# Nanobody variants against a Tyr recombinase domain-containing protein

The target is a Tyr recombinase domain-containing protein from Bacteroidota.

Target sequence: MNIELIHRPKRYNPLPQVLSACEVTQIINVLENIKHKCMLSLIYSAGLRRSELLHMKIKDIDSQRMQLRILHSKGRKDRITPLSETALKLLRQYYLKYKPKDYLFEGQQGEQYSERSLALVLKNACLKAGIKKKVNLHMLRHSYATHLLEGGTDLRYIQELLGHKSSRTTEIYTHVSQKAINKIISPLDKLSIKIKGNEKI

Starting nanobody, numbered sequentially along the chain: QLQLVESGGGLVQAGGSLRLSCTASGSVFVMGWFRQGPGKEREFVAYISMPWGITYYADSVKGRFTISRDNAKNTLYLQMNSLKSEDTAVYYCAAWYFDGDDFEFVWGKGTRVTVSS

A model of the two together, with the target as the first chain:
Amino acid sequence: MNIELIHRPKRYNPLPQVLSACEVTQIINVLENIKHKCMLSLIYSAGLRRSELLHMKIKDIDSQRMQLRILHSKGRKDRITPLSETALKLLRQYYLKYKPKDYLFEGQQGEQYSERSLALVLKNACLKAGIKKKVNLHMLRHSYATHLLEGGTDLRYIQELLGHKSSRTTEIYTHVSQKAINKIISPLDKLSIKIKGNEKI
Amino acid sequence: QLQLVESGGGLVQAGGSLRLSCTASGSVFVMGWFRQGPGKEREFVAYISMPWGITYYADSVKGRFTISRDNAKNTLYLQMNSLKSEDTAVYYCAAWYFDGDDFEFVWGKGTRVTVSS
């Protein structure tokens, strides 16, 4: 006999942990390395999954249309999301300094930047910024969603911006156009990000 | 998959009050209520965002309905006051939640509210 099946569970599920706009600003602004600053800024600016950032190619950034192309990972749809103006400014500084050739963010030998290195970038930024709570890359993505919602963005657009598994039931209720998606302002553009403070080399 | 269980529906006279409840089986990002009246499409009623608890209401219910959540019980409430016949509908709990890297959405089964004259 399973006692838990007899009683209703009394577990409390914790609220999703998110960062305030101030905490995100502090984390990004302590970074001196433009590559690291771009990586964390881009994740937050577009709600990217870790794998989406690490697989991103230079060709996926369209500065003329102000769009990011995010290629699907296993079982998910490709999506187009707005390119943050702040992110673009940081990316231009990054490009001038590092001149990546294929992957937007390269490891030491031109390969894809590693998941472990990216996790360490975030950990070290949080330590330097004095952020006491445990922070992971999912929290940047969750904070993106939260900050859009607080700014009045419709949940259906947020779902599309974050990428979701296909759901025929959900798609029946509202059509979400790419044109409307393109007008959404990234929450990164509302932060006071230091852009000119990078050191040479 | 996240499960939602609604309760509290019933028959009530116009001008009366009713309180709906919805319990989620796991962590949620946003919870809310939608409703579907006879012969109508499902429409938004209210939702509450996490972790800040910011509430949003449809104009048709503003001032009469109050959405709230008990975080310890992972339960959503809708207090419906000054009920009108046009509030008659099946009320659906809804949730948006993160399942790993995916941002997902689910409906509850619904609870019927009937407002009589």

All structures and effects on binding are computed, not measured, and reflect how a predicted interface is judged.

## 1. Phe29Leu/Glu104Asp

If Phe29Leu/Glu104Asp is applied to the binder, predicted binding stays about flat. Phe29 rests against target Ala145 and Thr146, which the smaller leucine only grazes. Asp104 gives up the already marginal contacts of Glu104 with target Gln159 and Lys165. The starting nanobody remains the parent sequence.

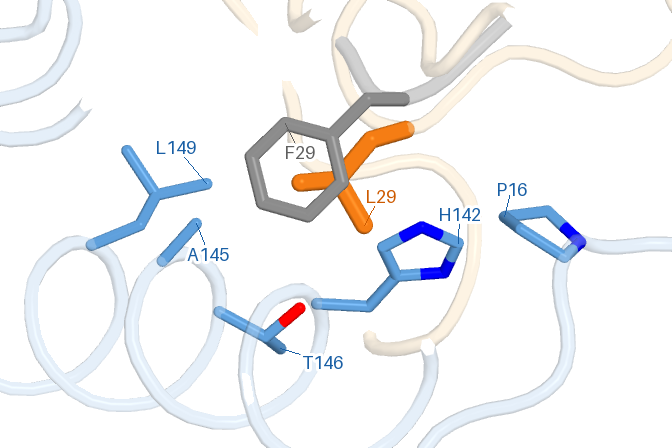
Phe29Leu near target Ala145 and Thr146, with the old side chain gray, the new one orange and target residues blue. Each close-up shows one of several predicted models, with close polar atoms joined by dashes; some don't hold up in repeat predictions, and the text doesn't count them.

## 2. Phe29Ala/Phe98Tyr

Phe29Ala/Phe98Tyr leaves the nanobody a far weaker predicted binder. The mutant cannot be placed reliably on the target and is dropped. Alanine removes the ring covering target Ala145 and Thr146, while tyrosine adds a hydroxyl to the ring beside target His142 and Leu162; either could be responsible.

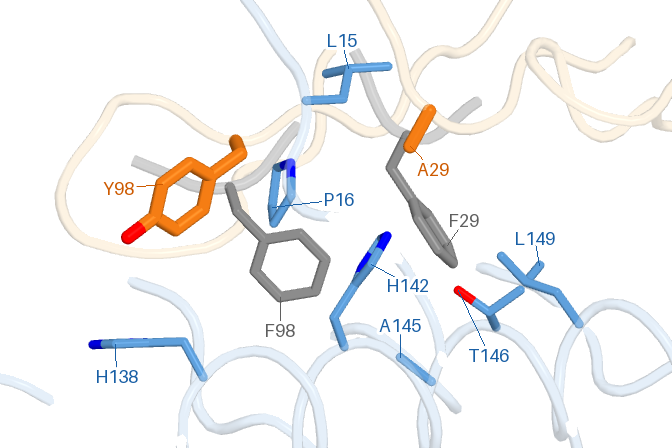
Phe29Ala/Phe98Tyr with target His142, Ala145 and Thr146.

## 3. Val28Pro/Pro51Arg

The modelled effect of Val28Pro/Pro51Arg is to improve binding. Pro51 only brushes target Leu15 and Pro16, whereas Arg51 hydrogen-bonds to the Pro16 backbone and lies against target Val18. Pro28 has no lasting contact, but neighboring Ser27 gains a backbone partner in target Asn13. Arginine's reach and proline's rigidity may both help. This mutant becomes the parent sequence.

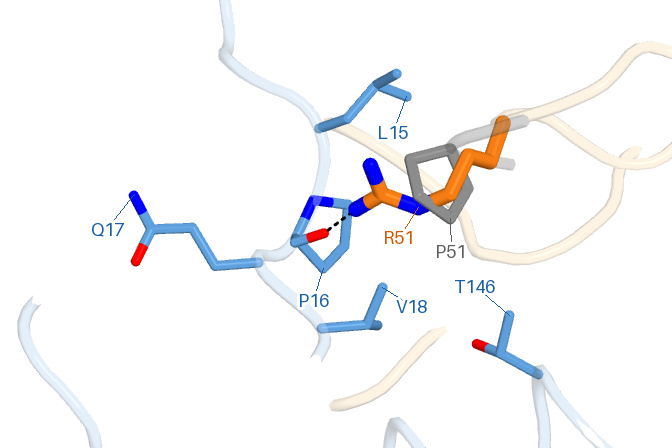
Pro51Arg beside target Leu15, Pro16 and Val18.

## 4. Gly26Lys/Phe98Asn

Relative to the parent sequence, Gly26Lys/Phe98Asn is predicted to strongly disfavor complex formation. Phe98 sits among target His142, Ala145 and Leu162; asparagine keeps only His142, and the binder shifts. Its new hydrogen bond there probably cannot replace the lost nonpolar packing. Lys26 finds no stable partner.

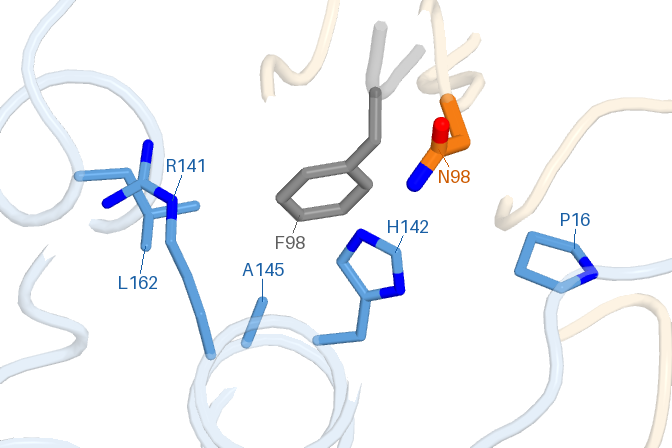
Phe98Asn among target His142, Ala145 and Leu162.

## 5. Arg51Lys/Phe98His

Upon Arg51Lys/Phe98His, the complex is expected to form far less readily. No dependable binding mode emerges, so the new contacts are unknown. Lysine may not reproduce arginine's hold on target Pro16 and Val18, and histidine may be too polar for the site beside target Ala145 and Leu162.

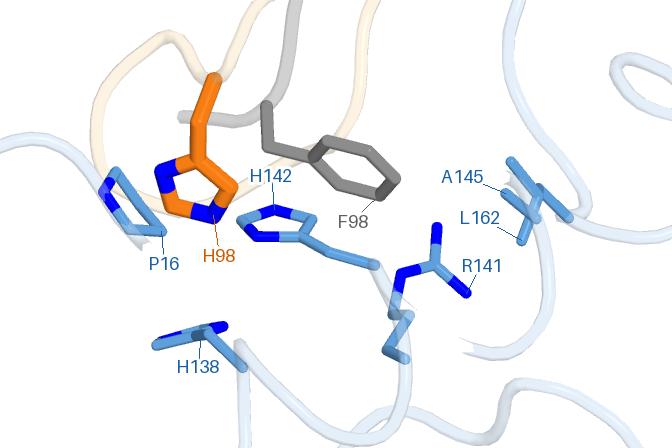
Phe98His with target His142, Ala145 and Leu162.

## 6. Phe103Leu/Glu104Tyr

If the binder receives Phe103Leu/Glu104Tyr, computed binding goes down. Leu103 still meets target Gln159 and Leu162, and Tyr104, like glutamate, only skims target Lys165, so the local contacts do not explain the decline. Elsewhere, some contacts form while binder Phe34 and Trp107 lose target Tyr173 and Thr169, respectively.

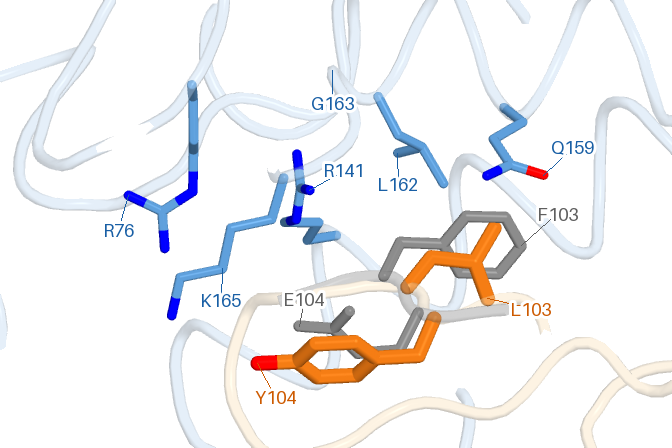
Phe103Leu/Glu104Tyr near target Gln159, Leu162 and Lys165.

## 7. Phe29Leu/Trp96Tyr

Phe29Leu/Trp96Tyr yields a much weaker binder in the prediction. The nanobody repositions: Tyr96 meets target Ala145 and Leu162, abandoning tryptophan's packing against Leu155 and hydrogen bond to Gln159. Leu29 trades target Ala145, Thr146 and Leu149 for His142. Mutant 1 tolerates Phe29Leu, which casts suspicion on Tyr96 without isolating it.

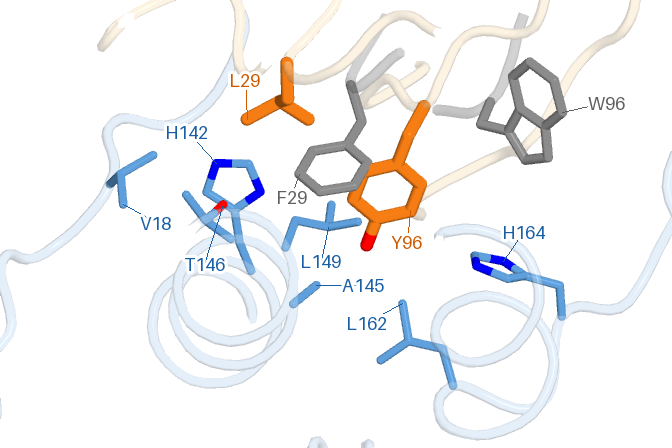
Phe29Leu/Trp96Tyr with target His142, Ala145 and Leu162.

## 8. Ser27Asn/Phe103Glu

What Ser27Asn/Phe103Glu does to predicted binding is reduce it. Asn27 loses serine's hydrogen bonds to the backbone of target Asn13 and Pro14. As the binder shifts, Glu103 forms a salt bridge with target Arg141 instead of packing against Gln159 and Leu162. The charge pair apparently fails to offset these losses.

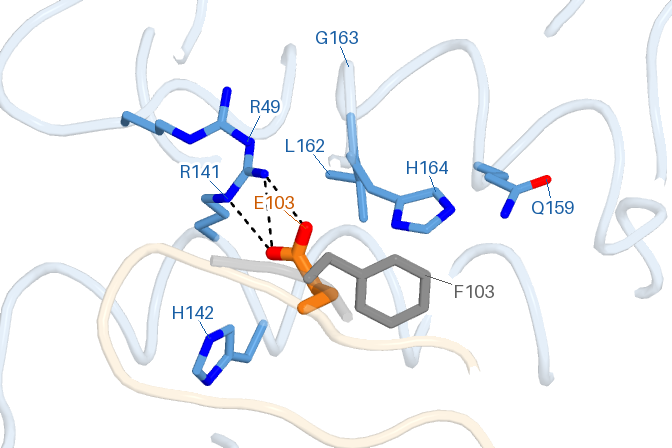
Phe103Glu near target Arg141, Gln159 and Leu162.

## 9. Val30Gly/Gly100Pro

Compared with the parent sequence, Val30Gly/Gly100Pro seems to greatly disfavor the modelled complex. The binder's placement becomes uncertain. Glycine removes the side chain touching target Leu155, and proline may distort the binder loop that passes target His138 and His142.

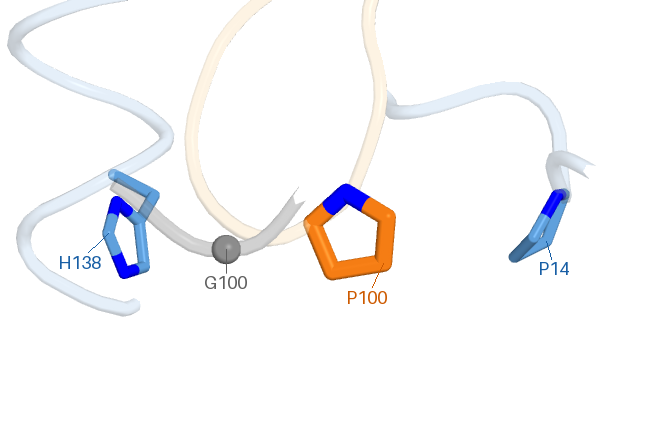
Gly100Pro near target Pro14 and His138.

## 10. Trp52Ser/Trp96Ser

With Trp52Ser/Trp96Ser, the complex is predicted to form more readily. Ser52 keeps the contact with target Glu150, where a small polar residue may fit better than a bulky ring. Ser96 scarcely reaches target Leu155 and Gln159, losing the hydrogen bond, while binder Asp102 gains a salt bridge with target Lys165. The contacts only partly explain the gain. Both changes enter the parent sequence.

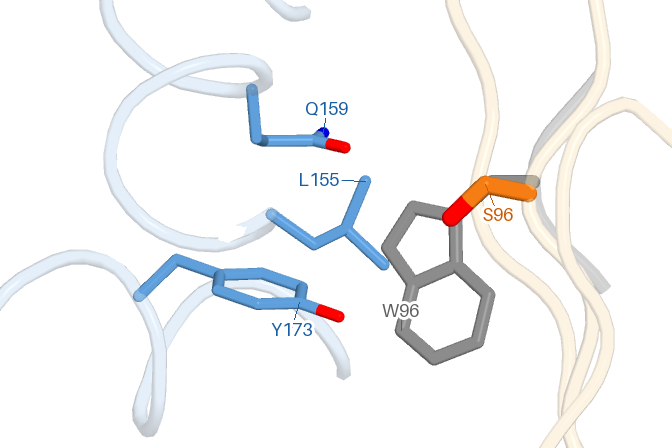
Trp96Ser facing target Leu155, Gln159 and Tyr173.

## 11. Gly26Tyr/Ser96Trp

If Gly26Tyr/Ser96Trp is introduced, binding is expected to go up. The restored Trp96 lies against target Leu155 and Tyr173 and hydrogen-bonds to Gln159, while Tyr26 makes no persistent contact. Binder Arg51 adds packing against target Thr146 and a salt bridge with Glu150. This suggests, without proving, that mutant 10 owes its gain to Ser52. Both changes are carried forward.

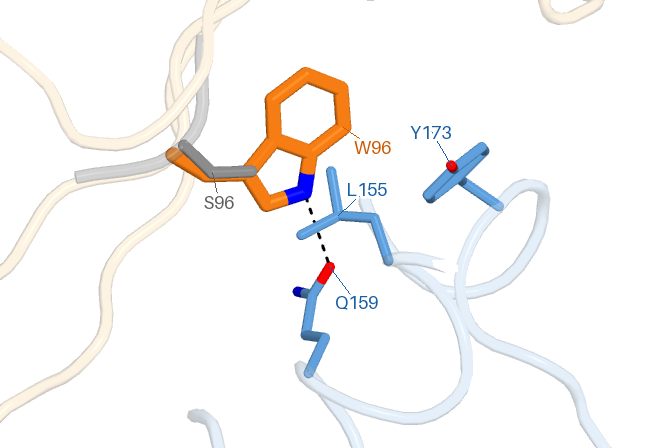
Ser96Trp facing target Leu155, Gln159 and Tyr173.

## 12. Phe98Gln/Phe103Tyr

Phe98Gln/Phe103Tyr makes the nanobody a far weaker binder by computation. Gln98 vacates the site formed by target His142, Ala145 and Leu162, merely grazing His138. In the shifted complex, Tyr103 keeps target Leu162 and hydrogen-bonds to His142 but leaves Gln159. The result again fits a preference for a nonpolar ring at binder position 98.

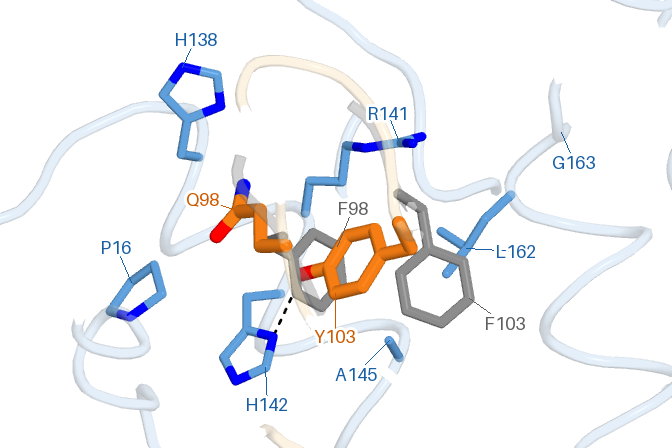
Phe98Gln/Phe103Tyr with target His138, His142, Ala145 and Leu162.

## 13. Tyr47Arg/Tyr56Ala

The effect of Tyr47Arg/Tyr56Ala is to lower predicted binding. Tyr47 both leans on target Leu155 and hydrogen-bonds to its backbone; arginine retains only a glancing contact. Ala56 loses just a faint contact with target Asp154, making binder position 47 the likelier cause.

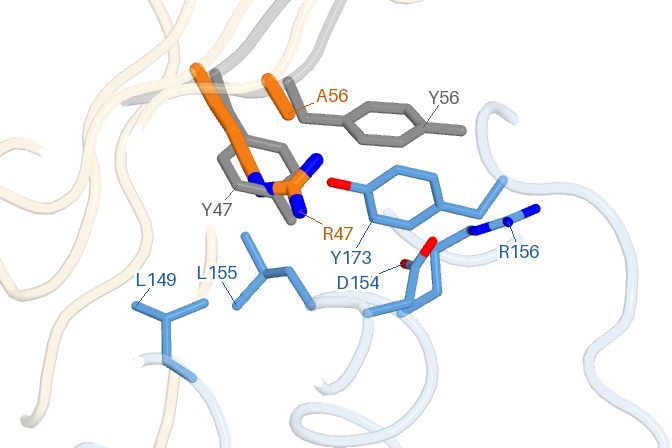
Tyr47Arg/Tyr56Ala beside target Asp154 and Leu155.

## 14. Phe29Leu/Phe105Glu

Relative to the parent sequence, Phe29Leu/Phe105Glu is computed to disfavor complex formation. Glu105 hydrogen-bonds to target Gln159 and Thr169, which phenylalanine hardly engages, but Leu29 loses target Leu149 and loosens against Ala145 and Thr146. Since mutant 1 tolerates leucine, the cost may come from partly burying glutamate, or from Phe29 mattering more in this parent sequence.

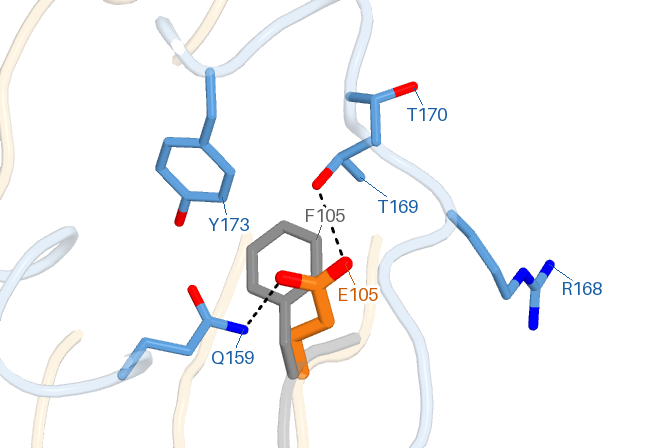
Phe105Glu near target Gln159, Thr169 and Thr170.

## 15. Tyr47Val/Asp101Glu

Upon Tyr47Val/Asp101Glu, the modelled complex forms far less readily. Val47 no longer reaches target Leu155. Glu101 retains target Arg49 and Arg141 but loses aspartate's packing and hydrogen bond with His138, perhaps because it is too long. Binder Arg51 also releases target Thr146 and Glu150. Neither change is kept.

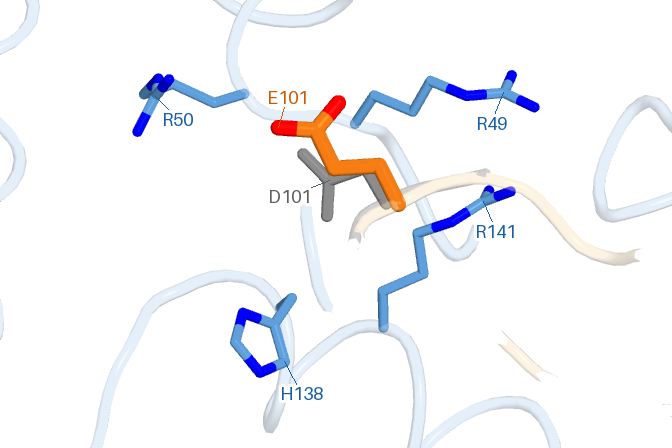
Asp101Glu among target Arg49, His138 and Arg141.

## Final design and target preferences

Mutant 11 is the best overall, with a confidently modelled interface and far better predicted binding than the start, from which it differs by Gly26Tyr/Val28Pro/Pro51Arg/Trp52Ser.

Final sequence: QLQLVESGGGLVQAGGSLRLSCTASYSPFVMGWFRQGPGKEREFVAYISMRSGITYYADSVKGRFTISRDNAKNTLYLQMNSLKSEDTAVYYCAAWYFDGDDFEFVWGKGTRVTVSS

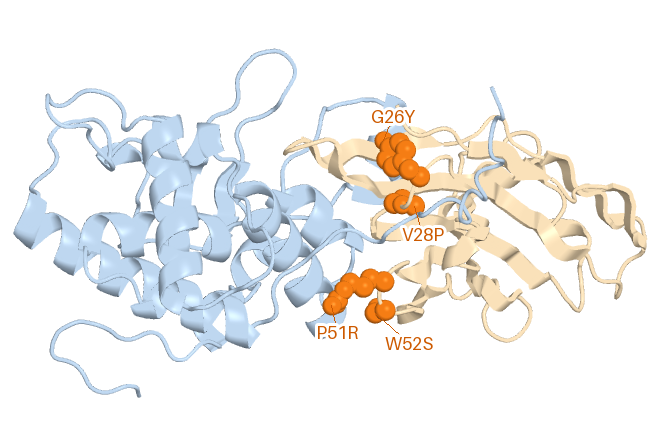
The final complex, with the target pale blue, the binder pale orange and side chains that differ from the start as orange spheres.

Because the changes come in pairs, preferences at single positions are inferences. The predictions favor aromatic binder residues against the target's helices: Phe98 on His142, Ala145 and Leu162; Phe103 on Gln159 and Leu162; Tyr47 on Leu155; and, less strictly, Phe29 on Ala145, Thr146 and Leu149, and Trp96 on Leu155 and Tyr173.

Around this core, they favor a long, positive Arg51 and a small Ser52 beside target Glu150, and a short, acidic Asp101 at target His138. Binder Asp102, never varied, pairs with target Arg49 and Arg76.

The predictions argue most consistently against polar replacements for binder Phe98. They also disfavor mutants with alanine at binder position 29, glycine at 30, proline at 100, or glutamate at 101, 103 or 105. On this surface, a new hydrogen bond or salt bridge is generally a poor predicted trade for well-seated aromatic packing.